Mutating an antibody Fv against a bacterial Pleckstrin homology domain protein

The target is a Pleckstrin homology domain-containing protein from Flavobacteriales, possibly just one domain of it: MPTILKYIILKNKNTPILFPREPFSHFEIAKNLGGVKSAGFCIIHFTEGKLKIKCFGDSSTLKIKSNPKEDIEIIKNFIINKY

The starting antibody Fv, numbered sequentially along each chain: VH: QVQLQESGPGLVKPSETLSLTCTVSGGSSSGRVLIDGWIRQPPGKGLEWIGSIYNGEVTFYNPSLKSRVTISVDTSKNQFSLKMNSMTAADTAVYYCARREERNFLGLPPPRPPLKDYWGQGTLVTVSS VL: QSALTQPPSVSGAPGQRVAISCTGSSALIGADGDVHWYQQLPRTAPKLLIYGDKSRASGVPDRFSGSQSGTSASLVITGLQPEDEADYFCQSEDDVLNVIVFGTGTKVTVL

Computed backbone of the complex, before any changes:
């Protein structure tokens, strides 16, 4: 699994979708999924049992920026609630 | 066993550019996030993070230094480098390179290996006319 | 401004307990923080002692322990030994700003 992933946050229920940087563009993943509120890149890793997430950058293909403070919490809560 | 070694000039003139290289020897564990960074310490003072590069791909810098710092990677030589422009006497310090290995997320709750942290021995850089 | 503040020095006799505080913002210490501790012996590179607030790095004796509460972290050395005389730094990261921060440093003196 690549260290650096692309992500989008859907307007619908703040659903995050994470995917490999290659061969996927933000546009190709998002194009039939409804509105996107933020997009960018992330790194997800563990330090001593704590889930650590960095969100950064933007999507040139969607012309949408990341919102790291909000996006980190959305992705973290999604991962924690699924496990 | 991972070892790091700094190389570069020990003396730099004011206004010139510092170039340092860190050579990494030994293997890294697959499935880890590699954080390669530069830290400096003025004589008798504390540690200051300069910047880091994640898996040779994404770089973050100390905001106070960002305008004059570049970190780059040469994967063919297992090296990463620091370039710092416009050096002044305030930049006199021991410069360390370091690598941290952290566990990558794979969507599974596996046993977590210990965090691994490697530092070079440091190299003194003096900025003097 | 991202800062981690430590006392400049602490001291103790051999066998005693010393504690080193590290205080900062909630972004650096607390629910989103992850505090590491380094020992730096004279004229050497820093060495990781504690990672993730409380986990000991490989080879670190159990007389070193870490903890975190609120916006403060602590390194405790029990059974203080002469070789523990060194500088100690906490370190954390603001994952929103992507900034790594070292504490101001604490010199431990063994009397």

Every structure and every effect on binding described here is a computed estimate, not a measurement.

Q: Trial 1. True or false: light-chain Y51→R would boost affinity for the target.

A: True, predicted affinity goes up. The framework tyrosine rests against target E48. Arginine keeps that contact and adds a salt bridge, so pairing the target's acid with a positive charge probably explains the gain. This design becomes the reference.

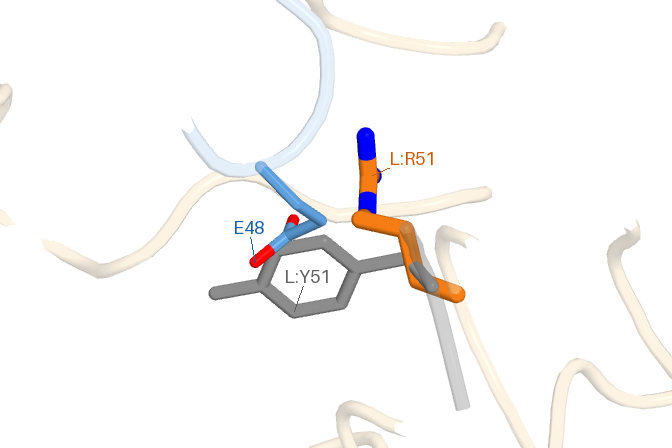
Light-chain Y51→R beside target E48, with the old side chain gray, the new one orange and the target blue. In every panel, a dashed line is a polar contact in that particular model; only those that persist from model to model count as bonds in the text.

Q: Trial 2. Is heavy-chain V33→L likely to harm binding?

A: No, it is predicted to help. In CDR-H1, valine touches target T3, whereas the longer leucine reaches target I43 and H45, plausibly covering more nonpolar surface. Heavy-chain N104 also gains a hydrogen bond to target T3. The mutation joins the reference.

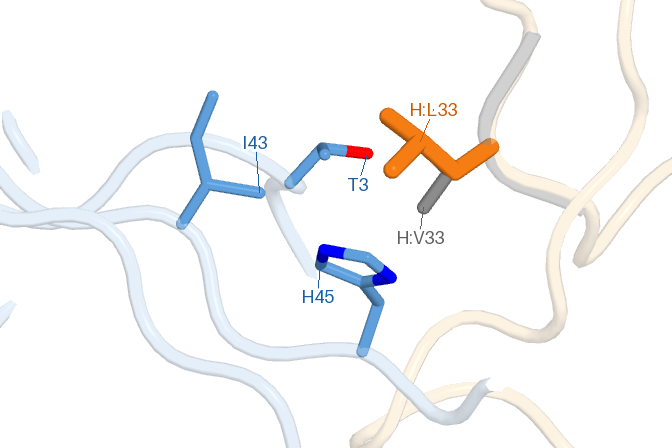
Heavy-chain V33→L with target T3, I43 and H45.

Q: Trial 3. Does light-chain D34→Q leave binding unchanged?

A: Yes, modelled binding is about the same. Glutamine in CDR-L1 still lies against target T47 and K50, but the salt bridges to K50 from this position and from light-chain D53 disappear. A new hydrogen bond from the light-chain A31 backbone to that lysine may compensate. The reference stands.

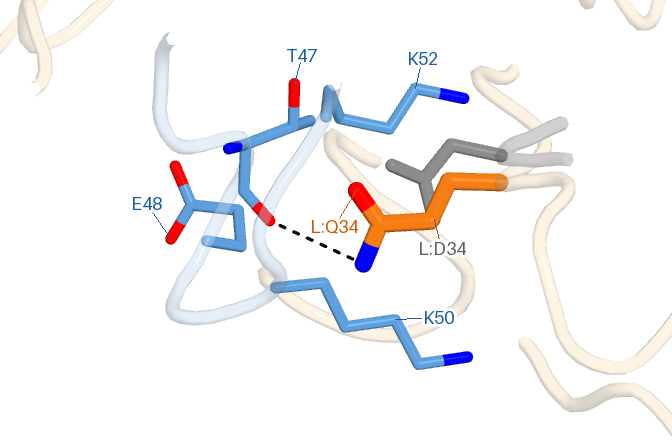
Light-chain D34→Q with target T47, E48, K50 and K52.

Q: Trial 4. True or false: light-chain E93→D would raise affinity.

A: False; predicted affinity stays level. Glutamate in CDR-L3 forms a salt bridge with target K54, while the shorter aspartate makes no lasting contact. The bridge may be dispensable because light-chain D95 also pairs with that lysine. The reference keeps glutamate.

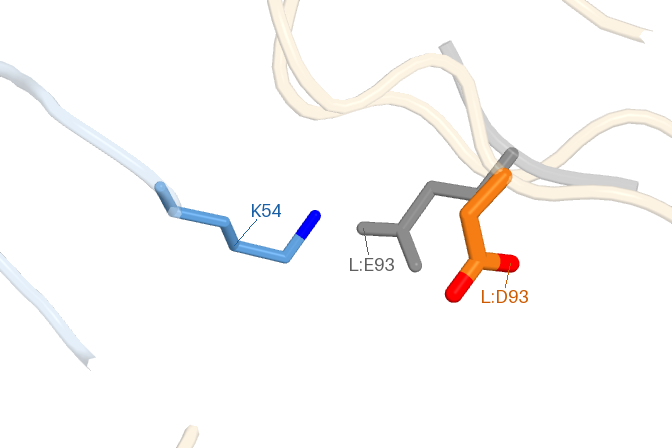
Light-chain E93→D with target K54.

Q: Trial 5. Is light-chain R51→Y likely to be harmful?

A: Yes, binding is expected to weaken. The restored tyrosine still touches target E48 but cannot form the salt bridge, and heavy-chain E102 loses its packing against target H45. This reversal supports the idea that the charge pair matters, and arginine stays.

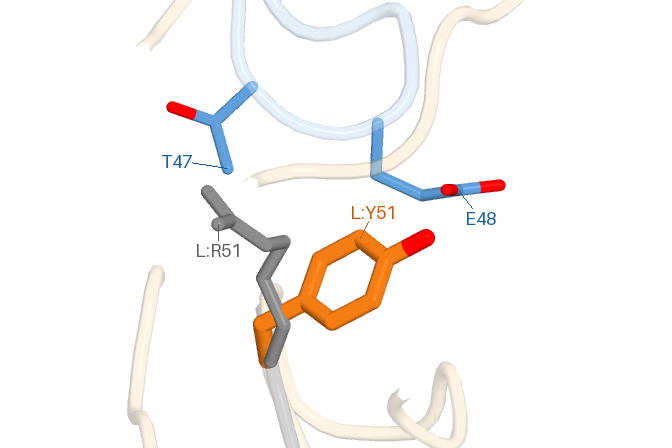
Light-chain R51→Y with target T47 and E48.

Q: Trial 6. Does heavy-chain N55→S + light-chain N98→I leave binding unchanged?

A: No, computed binding goes up. Serine in CDR-H2 gives up a hydrogen bond to target T3 but remains against it. In CDR-L3, isoleucine keeps asparagine's contact with target K54 and adds F56, a natural partner for a hydrophobic side chain. Meanwhile, heavy-chain N104 moves its hydrogen bond from target T3 to the P2 backbone, and heavy-chain L106 meets target L5. Neither mutation is tested alone, so the credit cannot be divided. Both enter the reference.

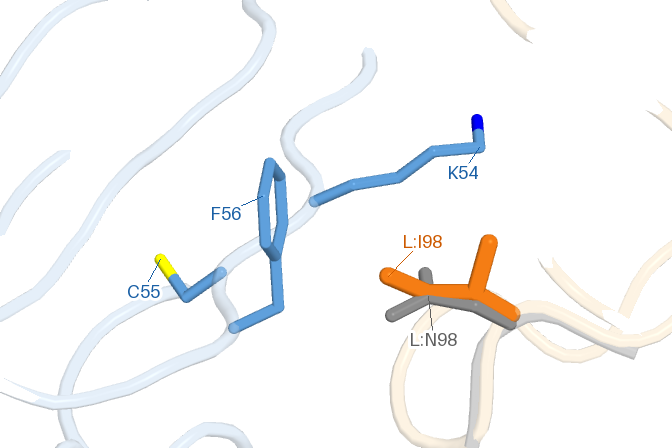
Light-chain N98→I with target K54, C55 and F56.

Q: Trial 7. True or false: heavy-chain K116→R would improve affinity.

A: False; modelled affinity holds steady. Neither side chain at this CDR-H3 position makes a consistent contact with the target. Heavy-chain L106 picks up target P2 without evident benefit, and the reference is unchanged.

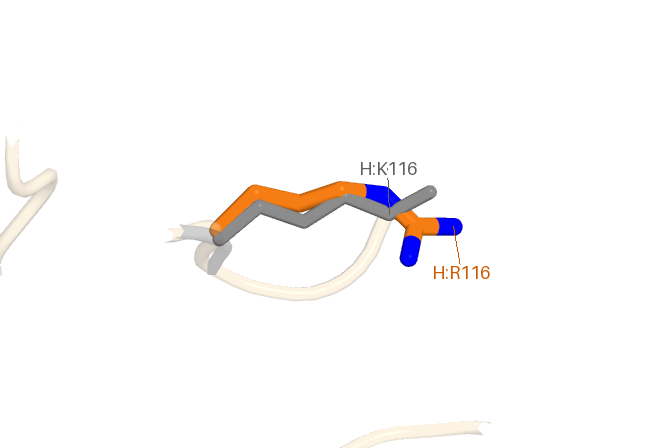
Heavy-chain K116→R, with no target residue near enough to draw.

Q: Trial 8. Is heavy-chain F105→S likely to hurt binding?

A: No, the prediction is neutral. This CDR-H3 phenylalanine nestles against target I44, F46 and I79, and its backbone hydrogen-bonds to that of I44. Serine only grazes F46, and the links from heavy-chain N104 to target P2 and heavy-chain L106 to target L5 vanish too. The contacts do not explain why such losses are tolerated. Phenylalanine stays.

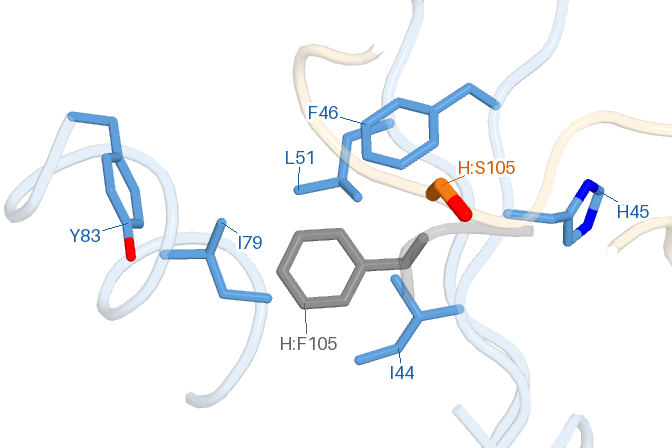
Heavy-chain F105→S with target residues including I44, F46 and I79.

Q: Trial 9. Does light-chain D95→V leave binding as it is?

A: Yes, predicted binding is essentially unchanged. Aspartate in CDR-L3 forms salt bridges with target K52 and K54, whereas valine merely brushes target I53, K54 and I72. Heavy-chain E102 gains packing against target T47. Other light-chain acids serve both lysines, which may cushion the loss. The mutation is not kept.

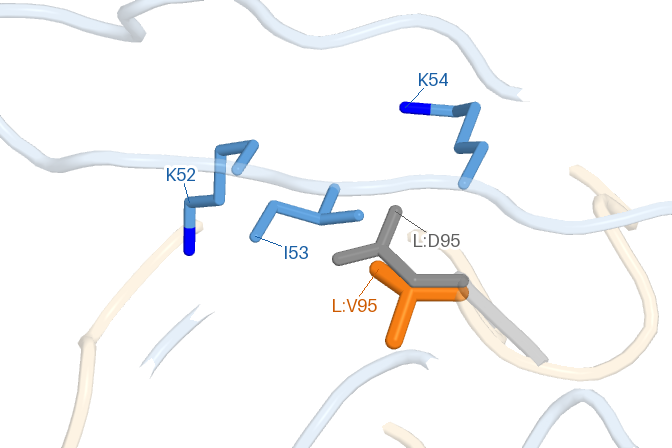
Light-chain D95→V with target K52, I53 and K54.

Q: Trial 10. True or false: light-chain D34→S would boost affinity.

A: False; computed affinity stays level. Serine retains the contact with target T47 but drops the salt bridges that aspartate makes with target K50 and K52 in this reference. Since glutamine is also tolerated, the charge here seems optional, perhaps because surface salt bridges barely repay the cost of shedding water. The reference stands.

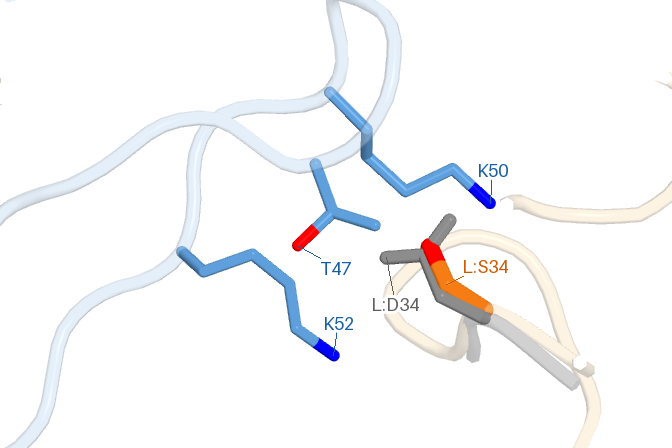
Light-chain D34→S with target T47, K50 and K52.

Q: Trial 11. Is heavy-chain N104→S + light-chain R51→Y likely to harm binding?

A: Yes, the pair is predicted to be harmful. Serine in CDR-H3 loses the hydrogen bond to the target P2 backbone and only skims target I44, H45 and F46. Tyrosine loses the salt bridge and most of the contact with target E48, and heavy-chain L106 leaves target L5. The tyrosine is unfavorable by itself in trial 5, so it could account for the decline. Neither mutation is kept.

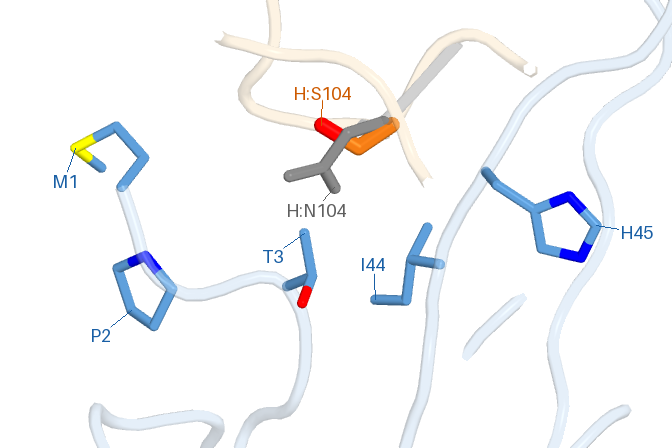
Heavy-chain N104→S with target M1, P2, T3, I44 and H45.

Q: Trial 12. Does heavy-chain L33→N leave binding unchanged?

A: No, modelled binding goes down. Leucine now spans target T3, I43 and H45. Asparagine touches and hydrogen-bonds to T3 but abandons the other two, and heavy-chain N104 loses its bond to target P2. Heavy-chain E102 settles against target H45 without making up the loss. Leucine and asparagine are similar in size, which suggests that this site rewards nonpolar character. Leucine stays.

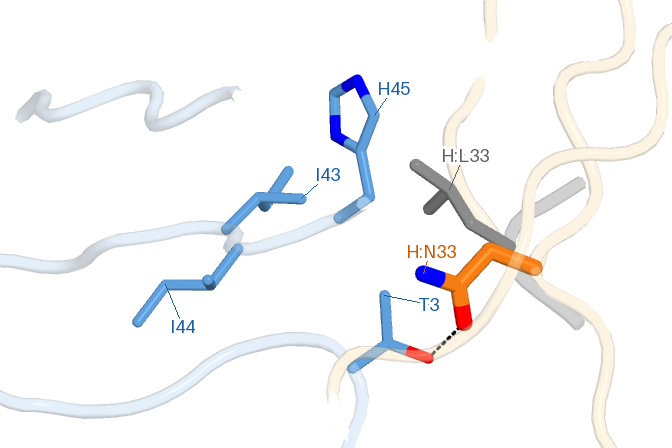
Heavy-chain L33→N with target T3, I43, I44 and H45.

Q: Trial 13. True or false: heavy-chain N104→S + light-chain D34→S would increase affinity.

A: False; expected affinity is about the same. The heavy-chain serine loses the hydrogen bond to target P2, the light-chain serine loses the bridges to target K50 and K52, and heavy-chain S55 slips off target T3. That all this is tolerated points further to light-chain R51→Y as the cause of the drop in trial 11. The reference is retained.

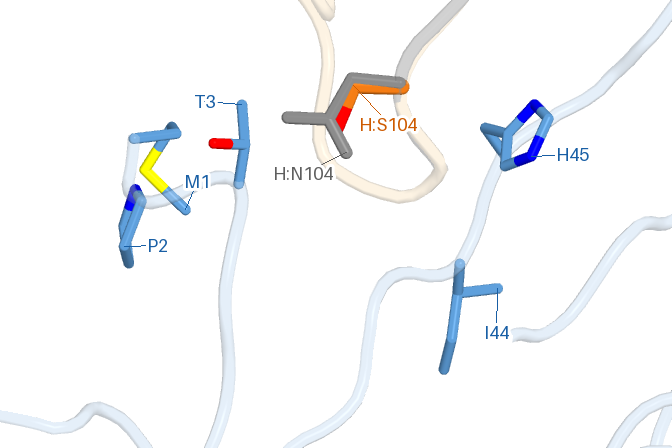
Heavy-chain N104→S near target M1, P2, T3, I44 and H45.

Q: Trial 14. Is heavy-chain F105→W + light-chain I98→F likely to be harmful?

A: Yes, predicted binding weakens. Tryptophan preserves the contacts with target I44, F46 and I79, including the backbone bond, and adds L5. The light-chain phenylalanine keeps target K54 and F56 and adds C55. Heavy-chain E102, however, trades its hydrogen bond to target H45 for simple packing. The larger rings may disturb the fit, but the contacts give no clear explanation, and neither mutation can be blamed individually. Both are discarded.

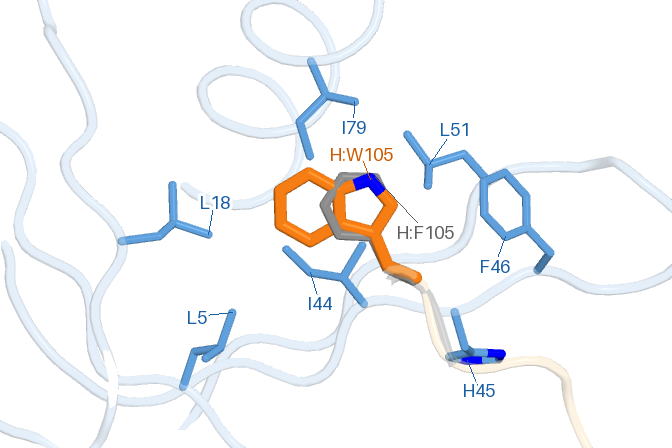
Heavy-chain F105→W with target residues including L5, I44, F46 and I79.

Q: Trial 15. Does heavy-chain R103→H leave binding unchanged?

A: Yes, computed binding hardly moves. Like arginine, histidine in CDR-H3 lies against target F46 and pairs with it backbone to backbone, a bond that needs no particular side chain. Nearby contacts reshuffle: heavy-chain R112 replaces heavy-chain F105 against target F46, while heavy-chain L115 and light-chain R51 replace light-chain D34 against target T47. The reference keeps arginine.

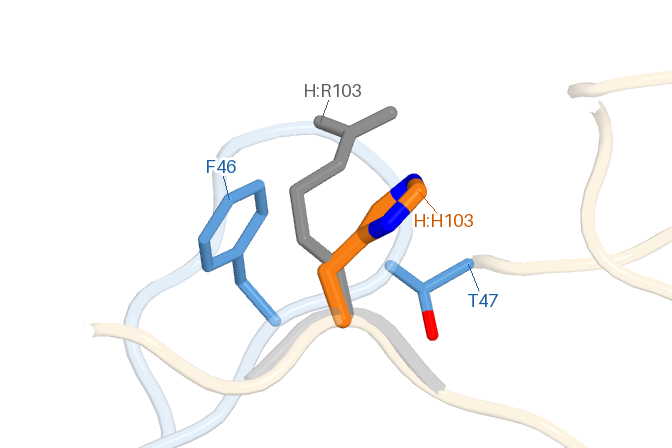
Heavy-chain R103→H with target F46 and T47.

Q: Trial 16. True or false: heavy-chain R103→K would boost affinity.

A: False; predicted affinity stays level. Lysine maintains both the backbone hydrogen bond and the packing with target F46, and heavy-chain E102 gains packing against target H45. With arginine, histidine and lysine performing alike, the backbone probably matters most here. The reference stands.

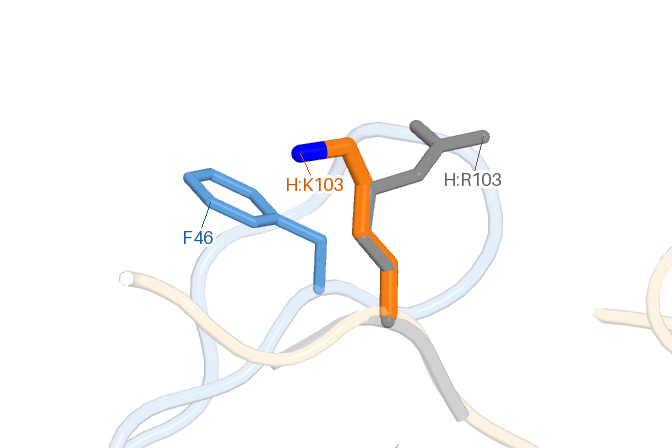
Heavy-chain R103→K with target F46.

The best design overall is the reference from trial 6, carrying heavy-chain V33→L + N55→S and light-chain Y51→R + N98→I. It is predicted to bind far better than the starting antibody, and its interface is modelled with confidence.

Its sequence is: VH: QVQLQESGPGLVKPSETLSLTCTVSGGSSSGRLLIDGWIRQPPGKGLEWIGSIYSGEVTFYNPSLKSRVTISVDTSKNQFSLKMNSMTAADTAVYYCARREERNFLGLPPPRPPLKDYWGQGTLVTVSS VL: QSALTQPPSVSGAPGQRVAISCTGSSALIGADGDVHWYQQLPRTAPKLLIRGDKSRASGVPDRFSGSQSGTSASLVITGLQPEDEADYFCQSEDDVLIVIVFGTGTKVTVL

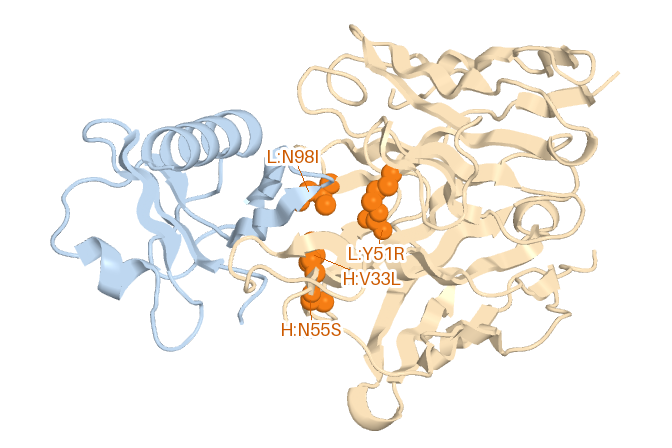
The final complex, with the target pale blue, the binder pale orange and the side chains that differ from the start as orange spheres.

Against this target, the predictions most clearly favor a positive side chain, arginine, at light-chain 51 opposite target E48, and a nonpolar one with leucine's reach at heavy-chain 33 against target I43 and H45. They also favor, as a pair, isoleucine at light-chain 98 against target K54 and F56 and a small serine at heavy-chain 55 beside target T3.

Around these positions, heavy-chain R103 and F105 pair with the backbone of the target strand from I44 to F46, heavy-chain E102 hydrogen-bonds to target H45 and T47, and light-chain acids face target K50, K52 and K54. There is latitude here: the salt bridges from light-chain 34, 93 or 95 can be given up one position at a time, and heavy-chain 103, 104 and 105 each tolerate a substitution without predicted gain or loss.

The predictions argue against tyrosine at light-chain 51, polar asparagine at heavy-chain 33, and enlarging heavy-chain 105 and light-chain 98 together to tryptophan and phenylalanine. They favor matching charge and nonpolar shape at particular sites over simply adding contacts.